Biochemist: The target is the ribosome-associated translation inhibitor RaiA from Pseudomonadota: MKLPLQVSFHGIDRSEALENLIAKEVEGLHKFDADLISCRVAIESEGRHQNQGRECSVRVALNAPGHEFIMNTKNEDAHAAVRAAFDSLARQVKDNAAKRRGN

The starting binder is a nanobody: QVQLQESGGGLVQAGGSLRLSCAVSGIILNPLFLYWYRQAPGKQRELVAIIDSDDSITYADSAKGRFTISRDNTKNTVYLQMDNLKPEDTAVYYCNAFNVLGDYWGQGTQVTVSS

Backbone model:
């Protein structure tokens, strides 16, 4: 059963490479916790002028029975922000899955 | 402050139609980003339809061919046209907006489909 995934881009064009990275990260999380219900990712660029300030913000929400894992990250590189969010979420998911098994 | 308000729910006989609306205020987003979800008693909330910022539309399998999502950017409103309704469509329907600032939900509107 595939985990439902929605990815939204705001103020930045869609990127096949970034969507593929997110899909791969989500598949890895589902490997650790098959009880996950859904994953939603929002990506937004704050930069709008030639001056500076091209910081990307990422929010990931993983819905699970009885609770939700949330991570916000920022980085000038959207790929780096996504990787950081999922690295942190992976640790949280692994810890939670162990507790749910009663170990 | 972001506010979402659903309307258009009600009681309808199987085979009938309803049109749900979700009005969004407090965010100046153009285009709008909205999801429709539903939750039947004792079941988990499930996705029904998405309209994304680039006008991409996605339907859950249960909605394909019967439901149509659309939007009116001048009114900051998204619609869900539901045709050929079945008793299995009975649920509270929610609109949702999700972005880097938060996860925003409306109060829900009840749809009841009688046989």
């Amino acid at each position: 059963m595939k985990l439902p995934l929605q990815v939204s881009f705001h103020g930045i064009d869609r990127s096949e490479a970034l969507e593929n990275l997110i899909a791969k990260e989500v598949e890895g999380l589902h490997k650790f916790d098959a009880d996950l219900i859904s994953c939603r990712v929002a990506i937004e660029s704050e930069g709008r002028h030639q001056n500076q300030g091209r910081e990307c913000s990422v929010r990931v929400a993983l819905n699970a029975p009885g609770h939700e894992f949330i991570m916000n990250t920022k980085n000038e590189d959207a790929h780096a922000a996504v990787r950081a969010a999922f690295d942190s979420l992976a640790r949280q998911v692994k810890d939670n899955a162990a507790k749910r098994r009663g170990n | 402050q972001v506010q979402l308000q659903e309307s258009g729910g009600g009681l309808v006989q199987a085979g009938g139609s309803l049109r749900l609306s979700c009005a969004v205020s407090g965010i100046i987003l153009n285009p709008l980003f909205l999801y429709w979800y539903r939750q039947a008693p004792g079941k988990q909330r499930e996705l029904v339809a998405i309209i994304d910022s680039d006008d991409s539309i996605t339907y859950a399998d249960s909605a394909k061919g019967r439901f149509t999502i659309s939007r009116d950017n001048t009114k900051n409103t998204v619609y869900l046209q539901m045709d050929n309704l079945k008793p299995e469509d009975t649920a509270v329907y929610y609109c949702n907006a999700f972005n880097v600032l938060g996860d925003y939900w409306g109060q829900g509107t009840q749809v009841t489909v009688s046989s």

Which part of the target matters here?

Structural biologist: Mostly strands, including target Q6, S8, H10, R40 to E44, S57 to A61, E68 and N72, with G11 and R14 in loops. Numbering is sequential along each chain, without an antibody scheme. Every structure and binding change here is a computed prediction, not an observation. Each step is compared with the parent, the best design so far.

Biochemist: Should Y35W/N99D, in the binder's CDR1 and CDR3, be considered a gain-of-binding variant?

Structural biologist: The starting binder has no reliable pose, so neither old residue has known partners. No, it is predicted to lose binding. With a larger ring and an added negative charge, its placement stays uncertain.

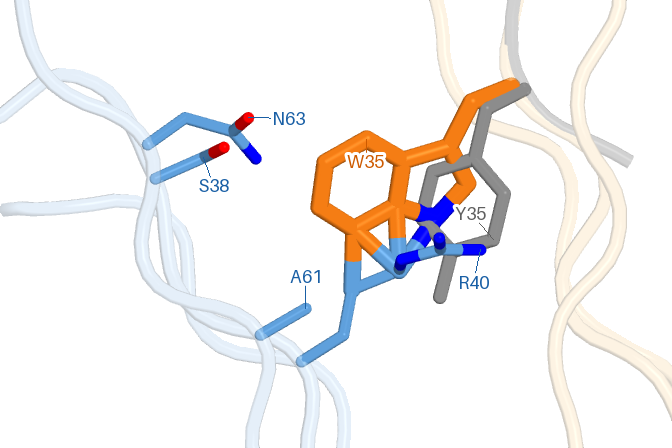
Y35W near target R40, A61 and N63, with the parent overlaid on the new pose, the old side chain gray, the new one orange and target residues blue. Throughout, dashed lines are the polar contacts of just the one model drawn; the description keeps to bonds found in a majority of the models.

Biochemist: Does N99S/D103E, both in CDR3, weaken the interaction?

Structural biologist: Yes, it is predicted to. One polar side chain shortens and an acid lengthens, but without a dependable pose I cannot say which matters.

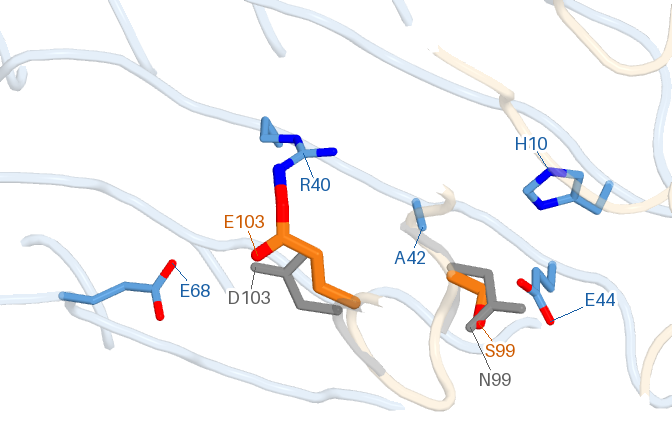
N99S/D103E with target H10, R40, A42, E44 and E68.

Biochemist: How would N99D/V100G, at neighbouring CDR3 positions, change the interaction?

Structural biologist: It would be expected to weaken it. Glycine removes a hydrophobic side chain and may loosen the loop, though the pose is unresolved and the aspartate could also be responsible.

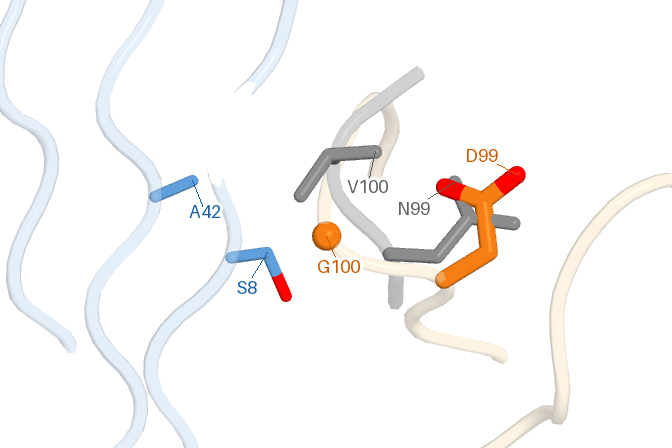
N99D/V100G near target S8 and A42, with the parent overlaid on the new pose.

Biochemist: Should F33V/Y35I, in CDR1, go into the affinity-maturation round?

Structural biologist: No; it seems to undermine predicted binding. Two aromatic rings give way to smaller, branched hydrophobic groups, and no trustworthy contacts emerge to explain the loss.

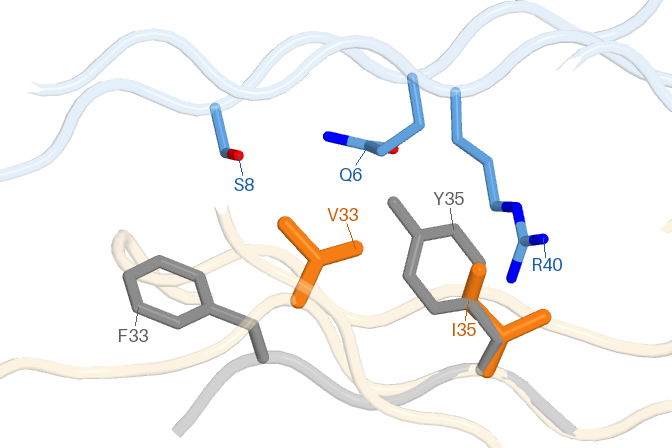
F33V/Y35I near target Q6, S8 and R40, with the parent overlaid on the new pose.

Biochemist: Is Y35P/D54S, spanning CDR1 and CDR2, a gain-of-binding variant?

Structural biologist: No, predicted binding is about the same, so the parent stays. Proline restricts the backbone and serine removes a charge, but a tie between two uncertain poses says little about either.

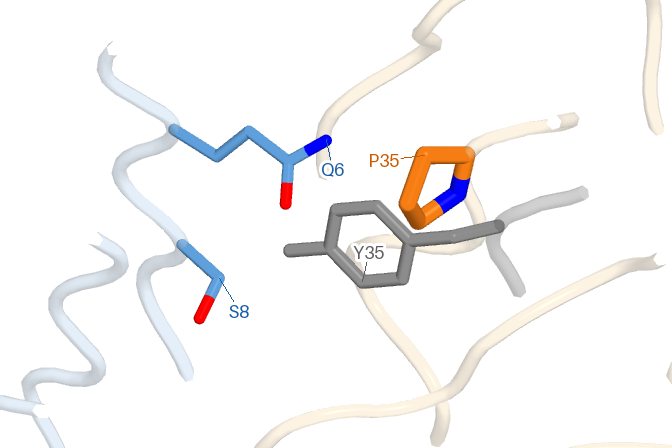
Y35P with target Q6 and S8.

Biochemist: Does D54Y/N96D weaken the interaction?

Structural biologist: Yes, the modelled interaction weakens. CDR2 trades an acid for an aromatic ring while CDR3 gains an acid. The binder remains unplaced, leaving the cause open.

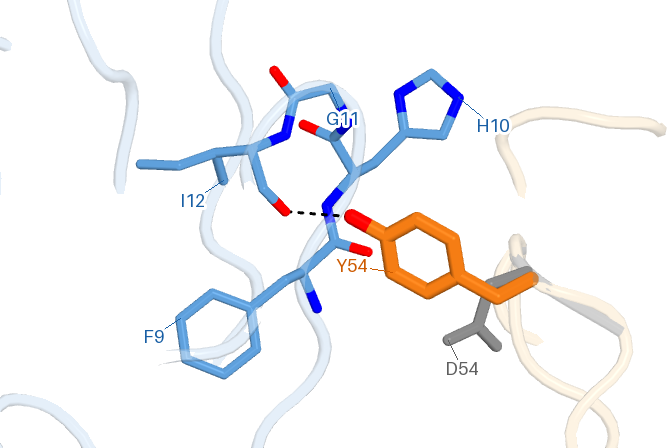
D54Y near target F9, H10, G11 and I12, with the parent overlaid on the new pose.

Biochemist: How would P31N/D54G, in CDR1 and CDR2, affect binding?

Structural biologist: It would weaken it, by prediction. Both substitutions allow more backbone freedom, which might make the loops costlier to order, but there is no firm pose to support that.

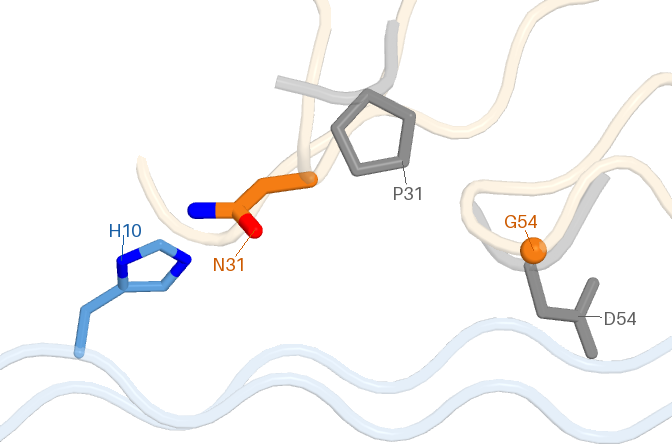
P31N/D54G near target H10, with the parent overlaid on the new pose.

Biochemist: Does I28T/V100I belong in the maturation round?

Structural biologist: No; computed binding falls. CDR1 becomes more polar and the CDR3 side chain grows by one carbon. The contacts are too uncertain to give a reason.

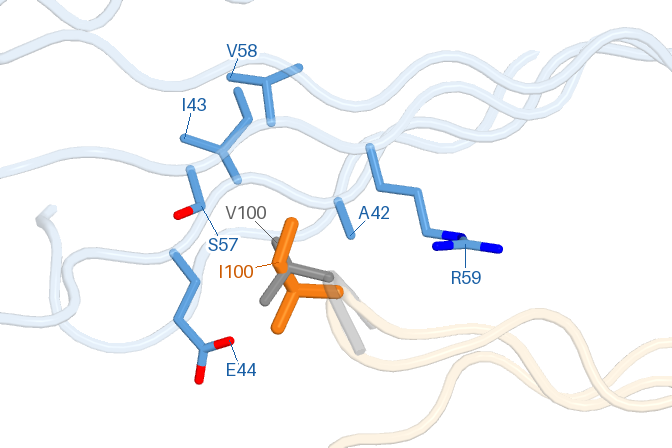
V100I with target A42 to E44 and S57 to R59.

Biochemist: Should N96E/F98W, in CDR3, count as a gain-of-binding variant?

Structural biologist: No, it is expected to lose binding. It adds negative charge and aromatic bulk without settling the pose, and the starting sequence remains the parent.

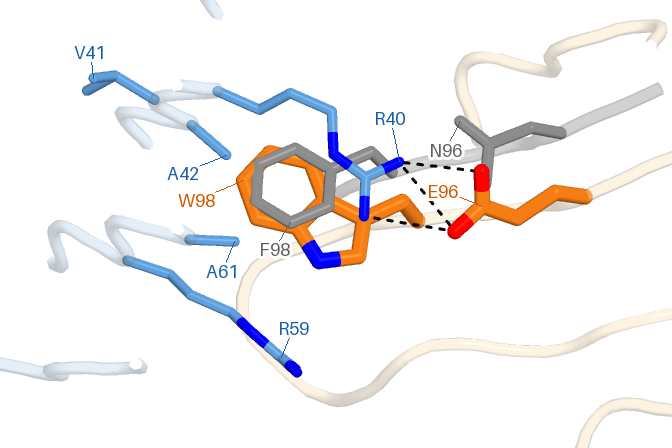
N96E/F98W with target R40, V41, A42, R59 and A61.

Biochemist: Does L34M/N99T, in CDR1 and CDR3, weaken the interaction?

Structural biologist: Neither old residue has contacts I can assign. No, the predicted interaction tightens, and this becomes the parent. The binder now has a definable pose, in which M34 makes no consistent target contact and T99 only grazes target A42, E44 and R59. Such light contact doesn't explain the gain. Methionine might adjust internal packing, or branched threonine might shape CDR3, but their effects cannot be separated.

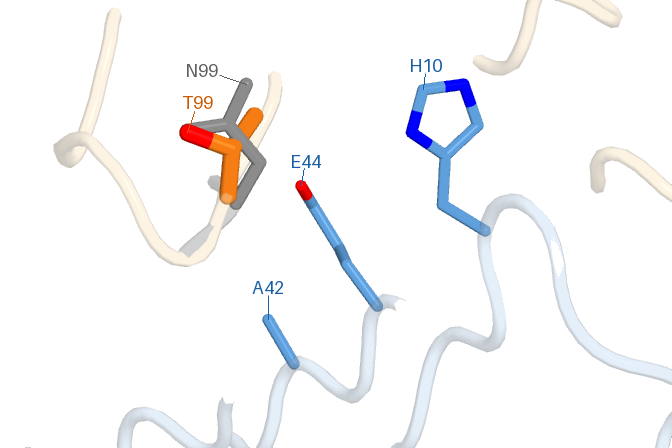
N99T with target H10, A42 and E44.

Biochemist: How would L29T/F33T, both in CDR1, change the interaction?

Structural biologist: Binder L29 has no lasting target contact, while F33 rests against target H10. The pair is predicted to strengthen binding and is carried forward. T29 likewise has no steady partner, but T33 packs against target S8, hydrogen-bonds to S8 and H10, and makes a backbone hydrogen bond to H10. Binder Y37 loses its hydrogen bond to target Q6. A small hydroxyl side chain plausibly suits this polar strand better than a phenyl ring, although T29 may contribute indirectly.

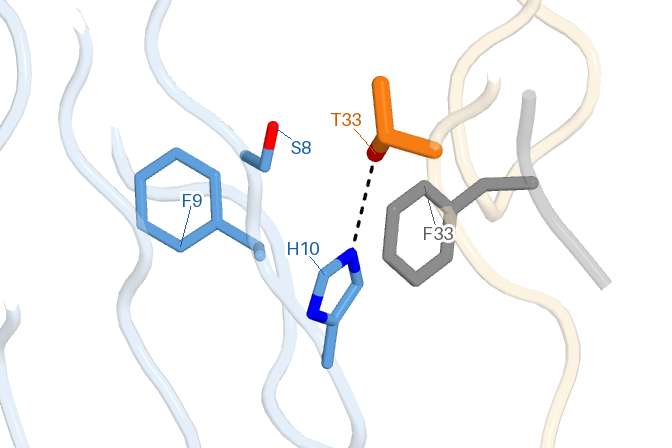
F33T with target S8, F9 and H10.

Biochemist: Should F98N/L101V, in CDR3, go into the affinity-maturation round?

Structural biologist: Binder F98 lies across target R40, V41, A42, R59 and A61, whereas L101 just brushes R59. No; predicted binding drops sharply, and the binder can no longer be placed reliably. Small, polar asparagine probably cannot replace a ring covering alanines and the nonpolar stems of arginines, though valine may share the blame.

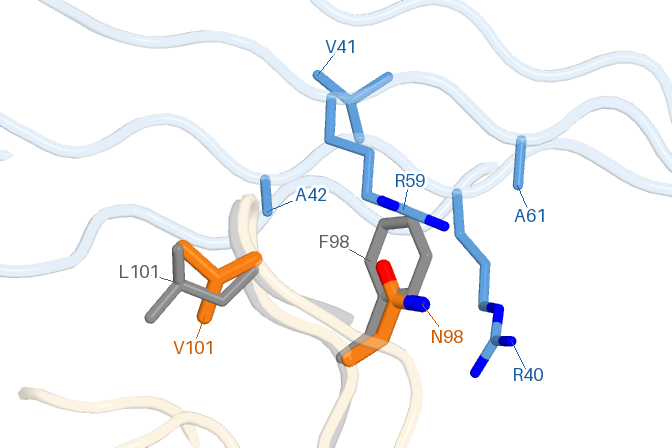
F98N/L101V overlaid on the parent's pose, with target R40, V41, A42, R59 and A61.

Biochemist: Should P31N/I50L be considered a gain-of-binding variant?

Structural biologist: P31 in CDR1 skims target H10, and I50 in CDR2 skims target Q6. No, it loses binding in the prediction. The replacements keep the same marginal contacts, so the interface offers no explanation.

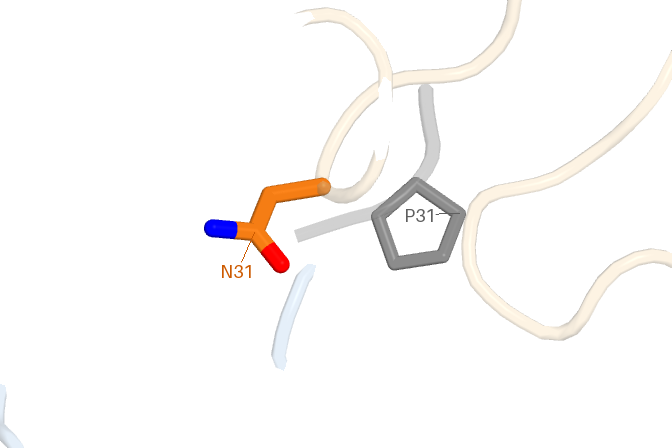
P31N, with no target residue close enough to be drawn.

Biochemist: Does Y35F/L101Y weaken the interaction?

Structural biologist: Binder Y35 sits against target Q6 and hydrogen-bonds to S8, while binder L101 hardly reaches target R59. No, the modelled interaction tightens, giving a new parent. F35 packs against target Q6 and R40, and Y101 against target E44. Binder N30 also gains contact with target G11, while T33 gives up one hydrogen bond to target H10 but keeps the backbone one. Broader packing seems to outweigh the lost hydrogen bonds, though neither substitution can take sole credit.

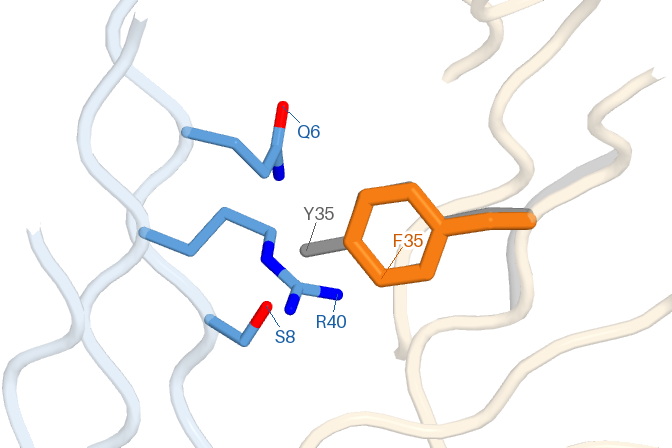
Y35F with target Q6, S8 and R40.

Biochemist: How would F35Y/D103S change the interaction?

Structural biologist: Binder F35 contacts target Q6 and R40. D103 in CDR3 forms a salt bridge with that arginine, but also lies near the like charge of target E68. The pair would be expected to weaken binding. Y35 keeps the same packing partners, and S103 offers R40 only a hydrogen bond. Binder T33 and Y37 gain hydrogen bonds to target H10 and R40 respectively, but binder N30, L32 and T99 lose their packing around target H10 and G11. The salt bridge may be worth more than relief from repulsion, although the restored hydroxyl could also cost something.

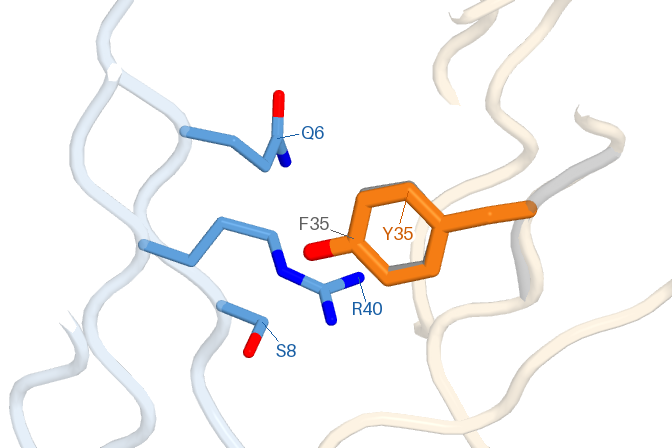
F35Y with target Q6, S8 and R40.

Biochemist: Should F98L/V100Y enter the maturation round?

Structural biologist: Binder F98 covers target R40 to A42, R59 and A61. V100 nestles among target A42, I43, E44, S57 and V58, with a backbone hydrogen bond to N72. No; it seems to undermine predicted binding severely. L98 no longer reaches target R59 or A61. Y100 makes backbone hydrogen bonds to target E44 and R59 instead of N72, and its packing shifts from A42 and I43 toward N72 and K74. Binder N30 and T99 also lose packing. I infer that leucine covers too little, tyrosine is too large for valine's place, or both.

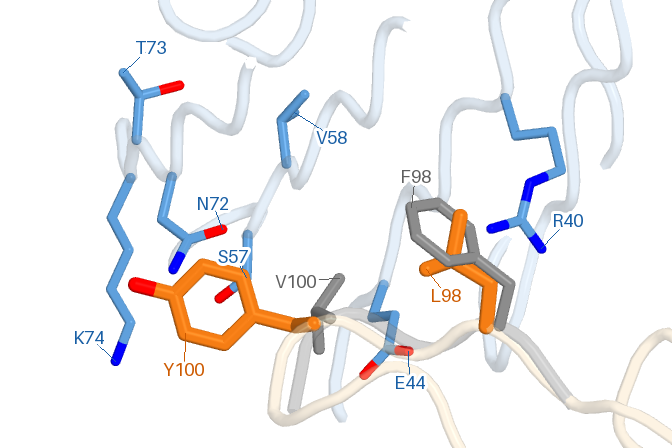
F98L/V100Y with target R40, E44, S57, V58, N72 and K74.

Biochemist: Is T33Y/G102D a gain-of-binding variant?

Structural biologist: Binder T33 hydrogen-bonds to target S8 and H10, and G102 in CDR3 lightly touches target R59. No, the predicted loss is large. Y33 packs against target V7 and S8 and bonds to the V7 backbone, but threonine's hydrogen bonds disappear, as does packing by binder N30, L32 and T99. D102 forms no salt bridge with target R59, merely grazing it. The bulky ring may displace CDR1, and replacing glycine may strain CDR3.

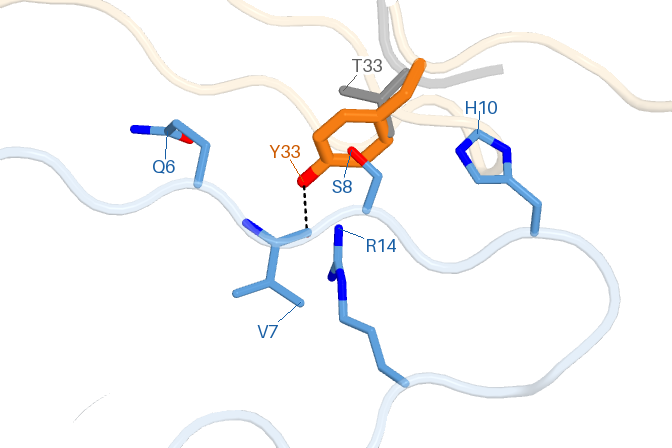
T33Y with target Q6, V7, S8, H10 and R14.

Biochemist: Does N30G/T33M, in CDR1, weaken the interaction?

Structural biologist: Binder N30 leans on target G11, and T33 engages target S8 and H10. Yes, the computed interaction weakens greatly. G30 has only a glancing contact with target H10. M33 packs against target Q6 and S8 without the hydrogen bonds, and binder T99 loses its packing on H10. This again suggests that bulk cannot replace threonine's polar fit, though losing the N30 side chain may matter too.

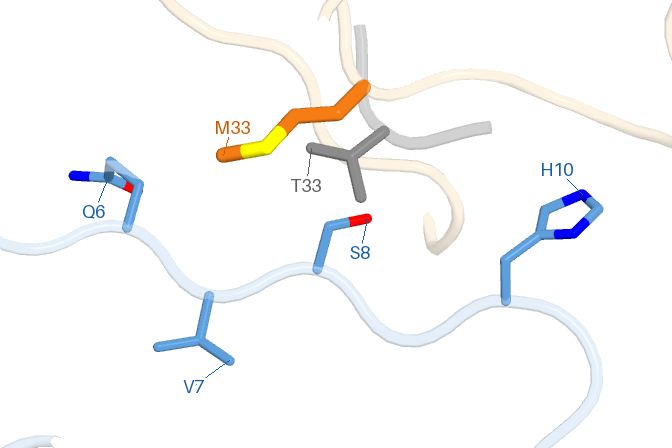
T33M with target Q6, V7, S8 and H10.

Biochemist: Which design is best overall?

Structural biologist: The one carrying L29T/F33T/L34M/Y35F/N99T/L101Y, which has a confidently modelled interface and is predicted to bind far better than the start: QVQLQESGGGLVQAGGSLRLSCAVSGIITNPLTMFWYRQAPGKQRELVAIIDSDDSITYADSAKGRFTISRDNTKNTVYLQMDNLKPEDTAVYYCNAFTVYGDYWGQGTQVTVSS

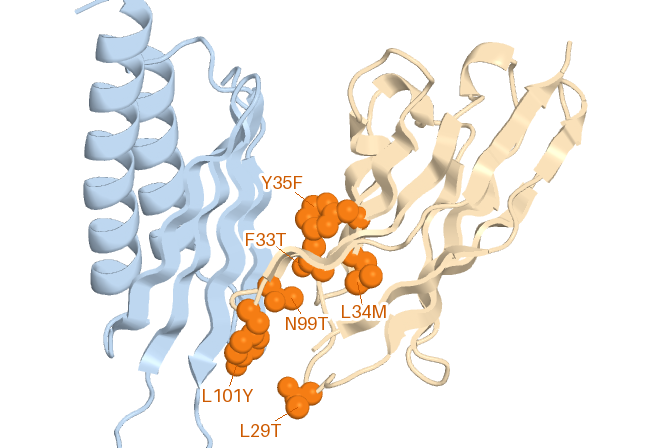
The whole final complex, with the target pale blue, the binder pale orange and side chains that differ from the start as orange spheres.

Biochemist: What does this target want from a binder?

Structural biologist: The substitutions came in pairs, so individual preferences are inferences. In CDR1, the predictions favor a small hydroxyl side chain, T33, against target S8 and H10, and an aromatic F35 against target Q6 and R40. Binder N30, L32 and T99 pack around target H10 and G11. In CDR2, I50 meets target Q6, while the acids D52 and D54 pair with target R14.

In CDR3, they favor the F98 ring across the patch around target A42 and A61, compact hydrophobic V100 beside it, and aromatic Y101 on target E44. Target R40 takes a hydrogen bond from binder N96 and a salt bridge from acidic D103. The predictions argue against bulky side chains at binder position 33, smaller nonaromatic ones at 98, glycine or a large ring at 100, and removing the charge at 103.